The target is a RelE/ParE family toxin from a type II toxin-antitoxin system of Hyphomicrobiales. Its binding site spans an N-terminal strand and two helices, with hydrophobic side chains bordered by charged ones.

Target sequence: MKIEFTRAAIRDLQSLRQHIGGNDPMAARRVGERILQAVDIVRKNPGIGRLIDRDNVREWSIPGLPYVIPYRASKDQLEILRVFHVRRRRPDHWL

The starting design is an 89-residue minibinder: SEAEELRIEALMLLASFAFEDEGISAEEIAEILGMSLSEFREMVRIYKKRLKEYRESGKSPDGIYTPEEQKRDYEAAEKLEKELEELEQ

Computed backbone of the complex, before any changes:
Amino acid sequence: MKIEFTRAAIRDLQSLRQHIGGNDPMAARRVGERILQAVDIVRKNPGIGRLIDRDNVREWSIPGLPYVIPYRASKDQLEILRVFHVRRRRPDHWL
Amino acid sequence: SEAEELRIEALMLLASFAFEDEGISAEEIAEILGMSLSEFREMVRIYKKRLKEYRESGKSPDGIYTPEEQKRDYEAAEKLEKELEELEQ
């Protein structure tokens, strides 16, 4: 299953990397690894996330981090829609 | 294709973040990505070439990158490439 990313997801990753400031320095050291592992988990188990929207959009909450990954899986493709902080409200509609 | 370009950019951002800020090795990153070391090194080379062309042309793919983001991403890719070269000895 091929992983694809939206432009919004890429901007989320850029912003996250630039603004990682940890309340816990040890947790901050592992954030990049944890996100990478979360994407891999979703690729291997595309049904693991909670179905949240009408267009087969699922959401995976990254364990131990305040980030979520909305995504859409099809037969050959995993599309990562965002990587964003749980305190941010979702837009009124997904992209 | 545009989709492949975005995929490479996203994977490289994640790889750079994991490598630079978390201190996990390039070998560990390659394993997580499901790539051989040579495949990962090739992806790094492609990404660096694209960043260089982007800077030289003055164009941003749809305004995704600032000049500061480009510089940081290029430097991170250089560090990854250097470690990958050391592993291939």

The binder's first helix lies across target F5, I10, L13 and G32, while its second meets target L36. Every structure here is predicted, and every binding outcome is computed rather than measured.

## Variant 1

The I32R variant shows improved predicted binding. In the binder's second helix, isoleucine touches only target L36. Arginine keeps that contact and also reaches target D40, whose negative charge plausibly suits it. The swap is carried forward.

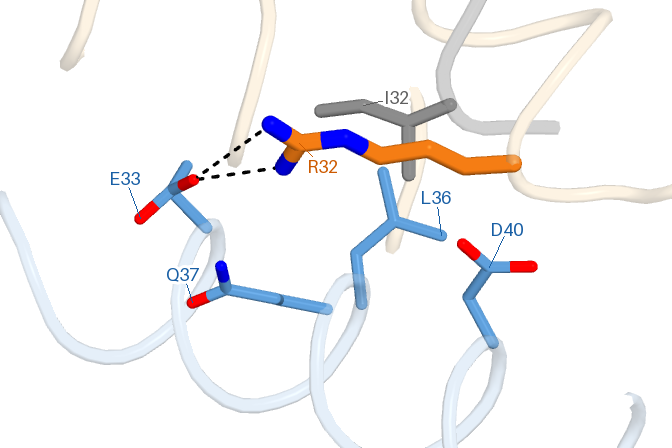
I32R beside target E33, L36, Q37 and D40, with the old side chain gray, the new one orange and target residues blue. The close-ups each come from a single predicted structure, whose polar contacts are dashed; a bond that most other predictions lack is treated as absent in the text.

## Variant 2

Put simply, R7P+A10I+L14K+I24R is predicted to make the binder stick far less tightly than the best design so far. No reliable complex emerges. Proline may disrupt the first helix, and lysine puts a charge where leucine met target I35 and L36, but no swap can be blamed individually.

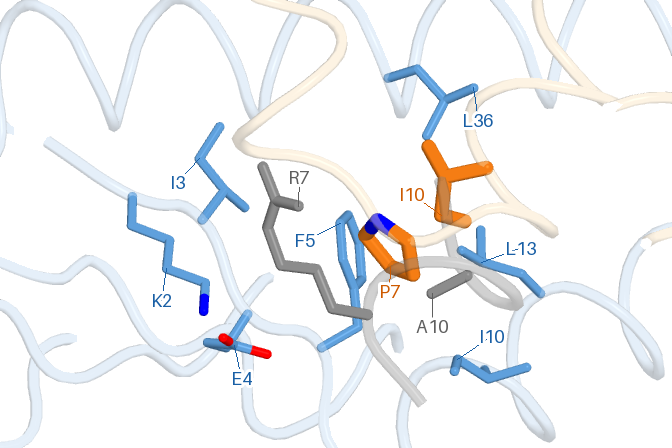
A10I and R7P near target K2, I3, E4, F5 and I10.

## Variant 3

Predicted binding with E22D+I64V worsens. Both swaps shorten loop side chains. Binder E22 grazes target R29 and E33, whereas aspartate finds no lasting partner. V64 loses the hydrogen bond from the I64 backbone to target Q14. Either loss could matter.

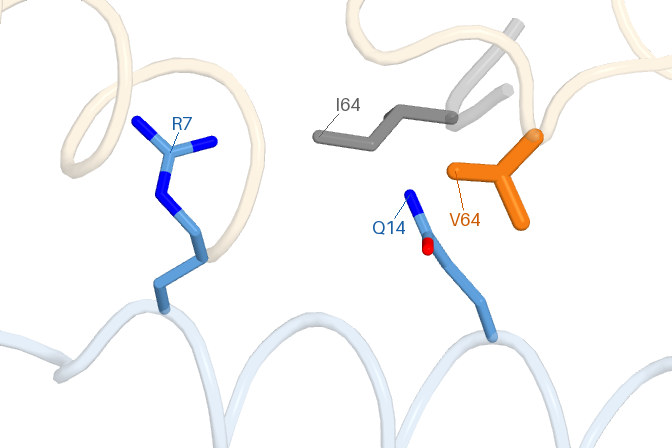
I64V with target R7 and Q14.

## Variant 4

The L11E+S16N variant shows greatly improved binding in the prediction. In the first helix, E11 retains leucine's contact with target F5 but not I3, and N16 brushes target R17. Binder D21 gains a salt bridge to that arginine. These modest changes do not clearly explain so large a gain. Both swaps are kept.

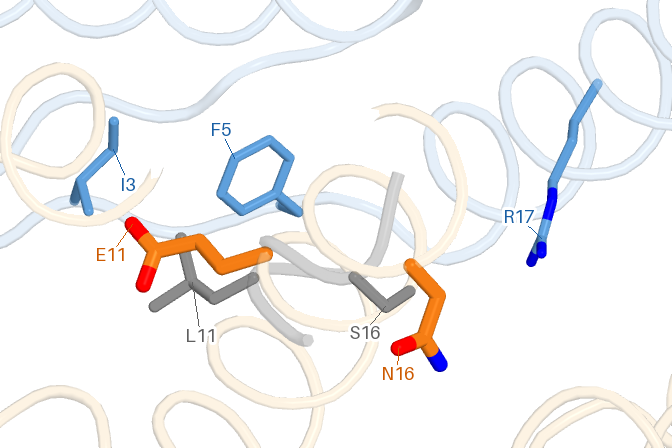
L11E and S16N with target I3, F5 and R17.

## Variant 5

L13I+N16S+E28Q+P61L is expected to make the binder stick less tightly. Binder positions 13 and 16 keep their contacts, while position 61 loses a light touch on target R7. In the second helix, Q28 gives up a salt bridge to target R30, a possible cost, although it also removes a like-charge pairing with target E33.

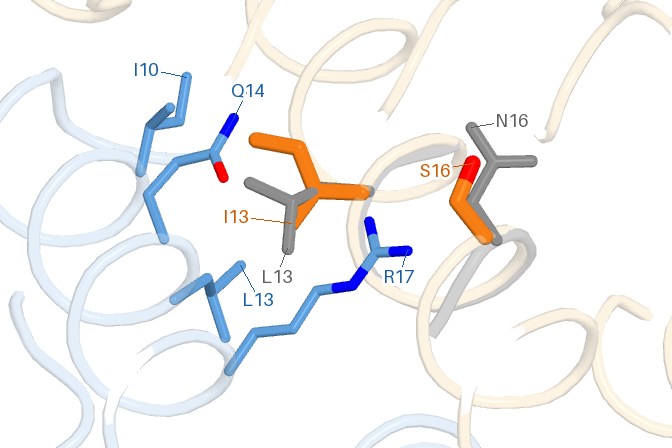
L13I and N16S with target I10, L13, Q14 and R17.

## Variant 6

Computed binding with E22Q worsens sharply. The loop glutamate hydrogen-bonds to the backbone of target V31, G32 and E33, but glutamine makes no stable contact. Exposed backbone NH groups at the start of a helix welcome a negative charge, which probably explains why a neutral side chain of similar size substitutes poorly.

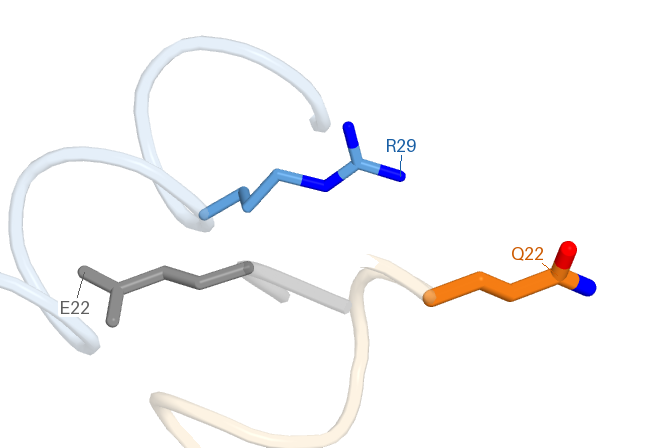
E22Q near target R29, with the old binder laid onto the new pose.

## Variant 7

The L6F variant shows greatly reduced predicted binding. Both side chains rest against target R7 and I10 from the first helix, although binder R7 now loses target F5. The ring may be too bulky, but the contacts alone do not explain the size of the drop.

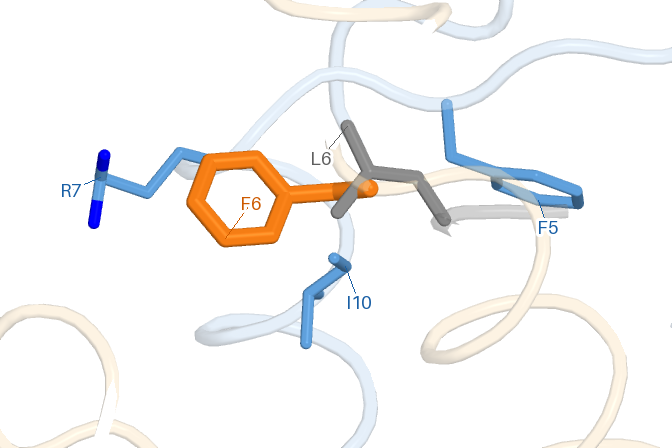
L6F with target F5, R7 and I10.

## Variant 8

Put simply, L33E makes the modelled binder stick far less tightly. This second-helix position still touches target L36, but now sets a carboxylate against a hydrophobic side chain, probably at a cost in lost hydration. Binder E22 also loses its hydrogen bond to the backbone of target E33.

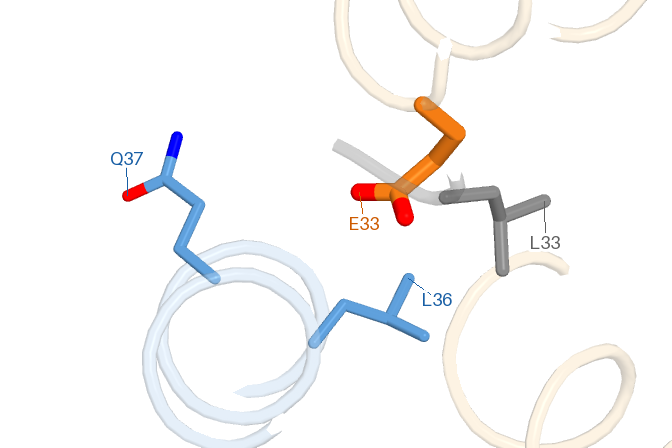
L33E with target L36 and Q37.

## Variant 9

Predicted binding with E22L+I29A worsens greatly, and the binder's placement becomes uncertain. Leucine cannot supply the side-chain hydrogen bonds of binder E22, a likely cause given E22Q. Trimming binder I29, which grazes target L36, may also contribute.

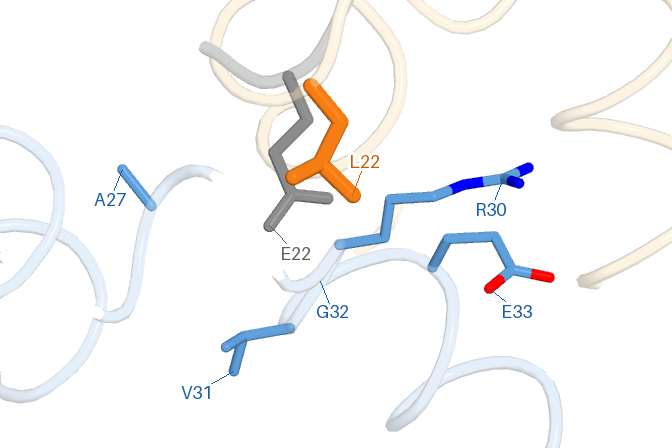
E22L near target R30, V31, G32 and E33, with the variant laid onto the earlier pose.

## Variant 10

The A10G+E11I+L13K+I64G variant shows improved computed binding. In the first helix, G10 and I11 touch the target only lightly, and K13 trades packing on target L13 and Q14 for a position near the like-charged target R17. However, binder L14 gains target F5 and V39, binder A18 gains target L36, and the G64 backbone hydrogen-bonds to target Q14. The helix may be seating differently. All four swaps are carried forward.

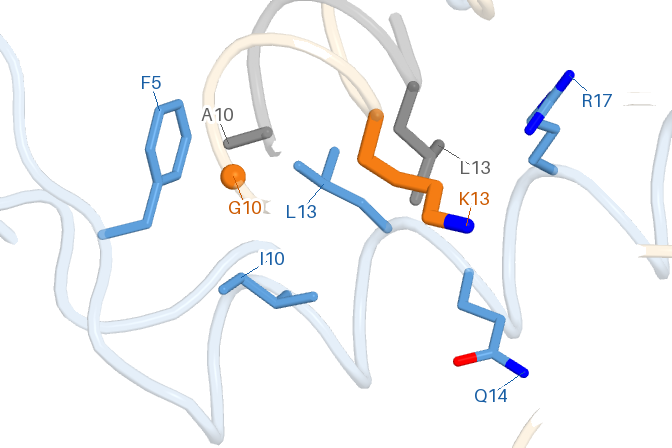
L13K and A10G with target F5, I10, L13, Q14 and R17.

## Variant 11

F17D+G23D is predicted to make the binder stick far less tightly, leaving no dependable pose. Binder F17 covers target L16, R17, V31 and G32 from the first helix, while loop residue G23 only skims the target. Replacing the broad ring with a small charged group is the likelier cause, though it is not tested alone.

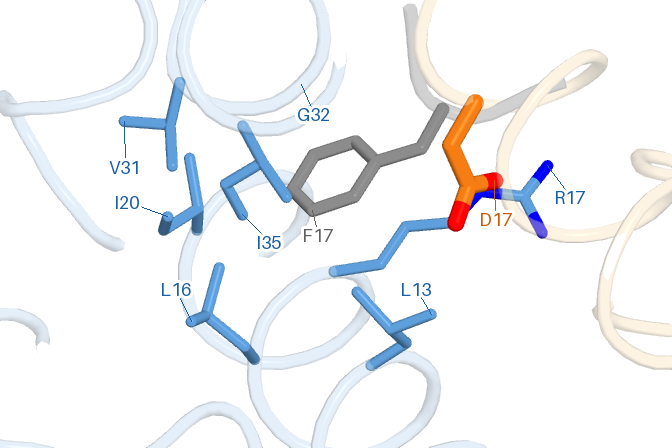
F17D near target L16, R17, I20, V31 and G32, with the variant laid onto the earlier pose.

## Variant 12

Predicted binding with D62E+Y65T holds about level. E62 loses aspartate's salt bridge and backbone hydrogen bond to target R11, and T65 loses tyrosine's packing on target Q14. These loop contacts therefore seem dispensable. The swaps are not kept.

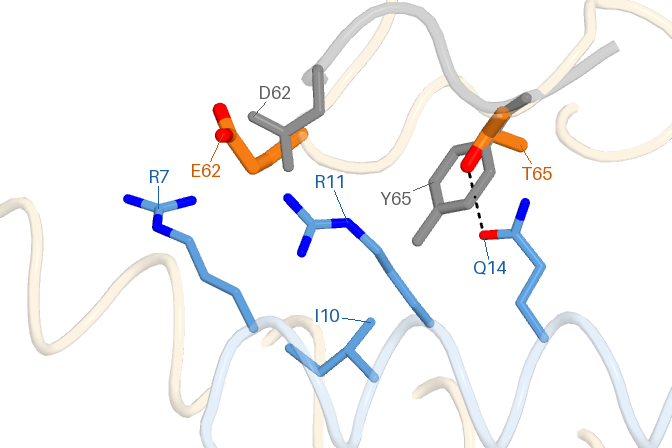
D62E and Y65T with target R7, I10, R11 and Q14.

## Variant 13

The G10A+D21E+R32Y+G34Y variant shows much weaker predicted binding. In the best design so far, it is binder D21 that bonds to the backbone of target V31, G32 and E33, and the longer glutamate loses those bonds. Y32 gains hydrogen bonds to target E33 and Q37 but leaves D40 and R43. A10 adds packing, and position 34 remains peripheral. The lost backbone bonds are a plausible cause among several.

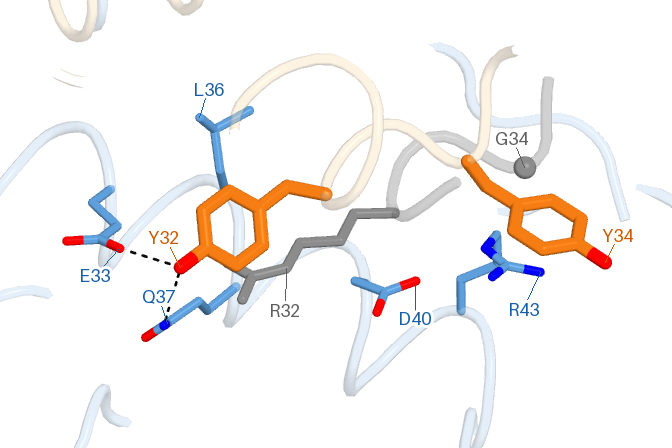
R32Y and G34Y with target E33, L36, Q37, D40 and R43.

## Variant 14

Put simply, G64T leaves the modelled binder sticking about as before. The loop exchanges its backbone hydrogen bond to target Q14 for glancing contacts with target R11 and Q14, suggesting that the bond is not essential. Glycine stays.

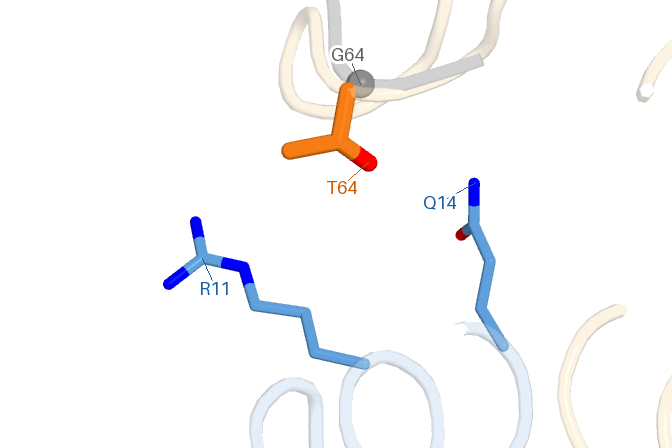
G64T with target R11 and Q14.

## Variant 15

Computed binding with A18Y+E22W+I29Y+E31S worsens. Y18 gains hydrogen bonds to the backbone of target G32 and E33, and Y29 still meets target L36. However, W22 finds no steady partner, and S31 loses glutamate's salt bridge to target K44. Binder L14 also parts from target F5 and V39. Together, the losses appear to outweigh the gains.

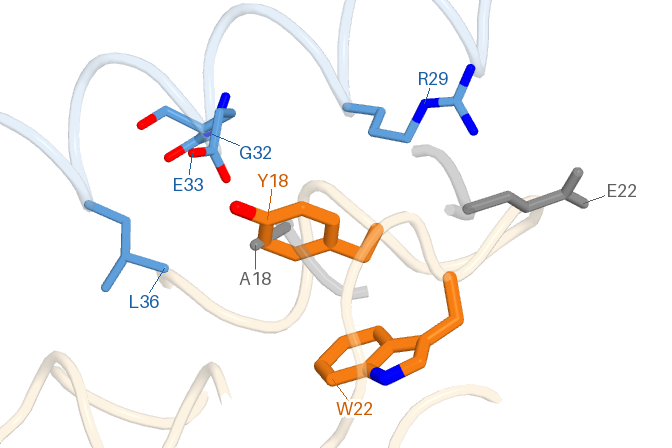
A18Y and E22W near target R29, G32, E33 and L36, with the old binder laid onto the new pose.

## Variant 16

The E22Q+L33Y+D62Y+E69N variant shows reduced predicted binding. This time Q22 stays in contact, its backbone bonded to target R30, and Y33 reaches target I3 as well as L36. Y62 loses its links to target R11, while N69, in the fourth helix, keeps target Q14 but loses Q18. Binder L14 again leaves target V39, which may contribute.

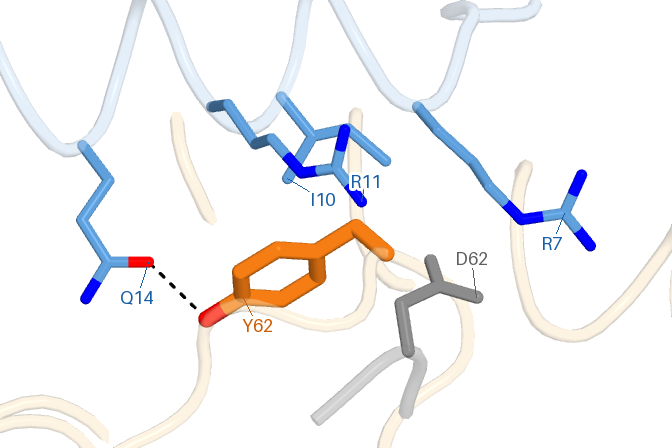
D62Y near target R7, I10, R11 and Q14, with the old binder laid onto the new pose.

## Variant 17

G10A alone is predicted to make the binder stick less tightly. Alanine packs against target F5 and I10, which glycine only brushes, yet binder L14 loses target V39 and binder D62 loses its salt bridge to target R11. The added methyl group may shift the helix, gaining local contact at the expense of the wider fit.

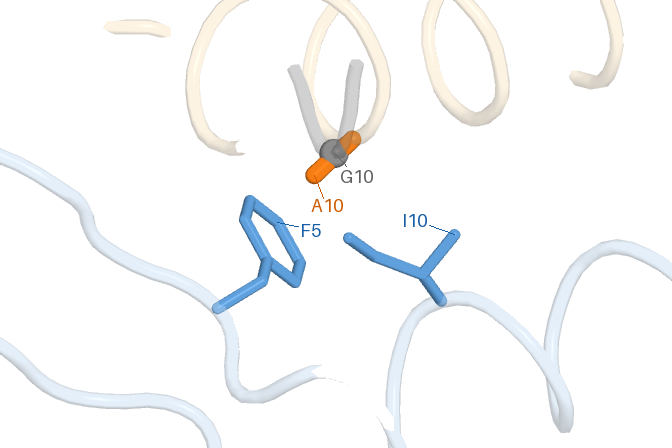
G10A with target F5 and I10.

## What this target wants

The best design overall is variant 10, which carries A10G+L11I+L13K+S16N+I32R+I64G relative to the start and is predicted to bind far better.

Final sequence: SEAEELRIEGIMKLANFAFEDEGISAEEIAERLGMSLSEFREMVRIYKKRLKEYRESGKSPDGGYTPEEQKRDYEAAEKLEKELEELEQ

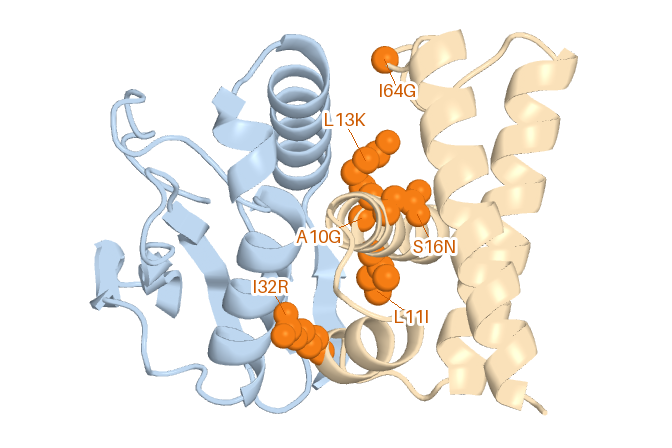
The final complex, with the target pale blue, the binder pale orange and side chains that differ from the start as orange spheres.

The predictions favor a hydrophobic face on the binder's first helix: L6 against target R7 and I10, L14 among target F5, L13, I35, L36 and V39, and F17 over target L16, R17, V31 and G32. In the final setting, glycine suits binder position 10 better than alanine. On the second helix, they favor L33 against target L36 and arginine at position 32 reaching target D40.

They also favor the binder's acidic pair D21 and E22, with a carboxylate meeting the backbone of target V31 to E33. Binder loop positions 62, 64 and 65 tolerate some change. The swaps to avoid are those that neutralize binder E22, enlarge L6 to phenylalanine or make L33 acidic. Charges at binder positions 14 and 17 also look unfavorable, although that evidence comes only from combined swaps.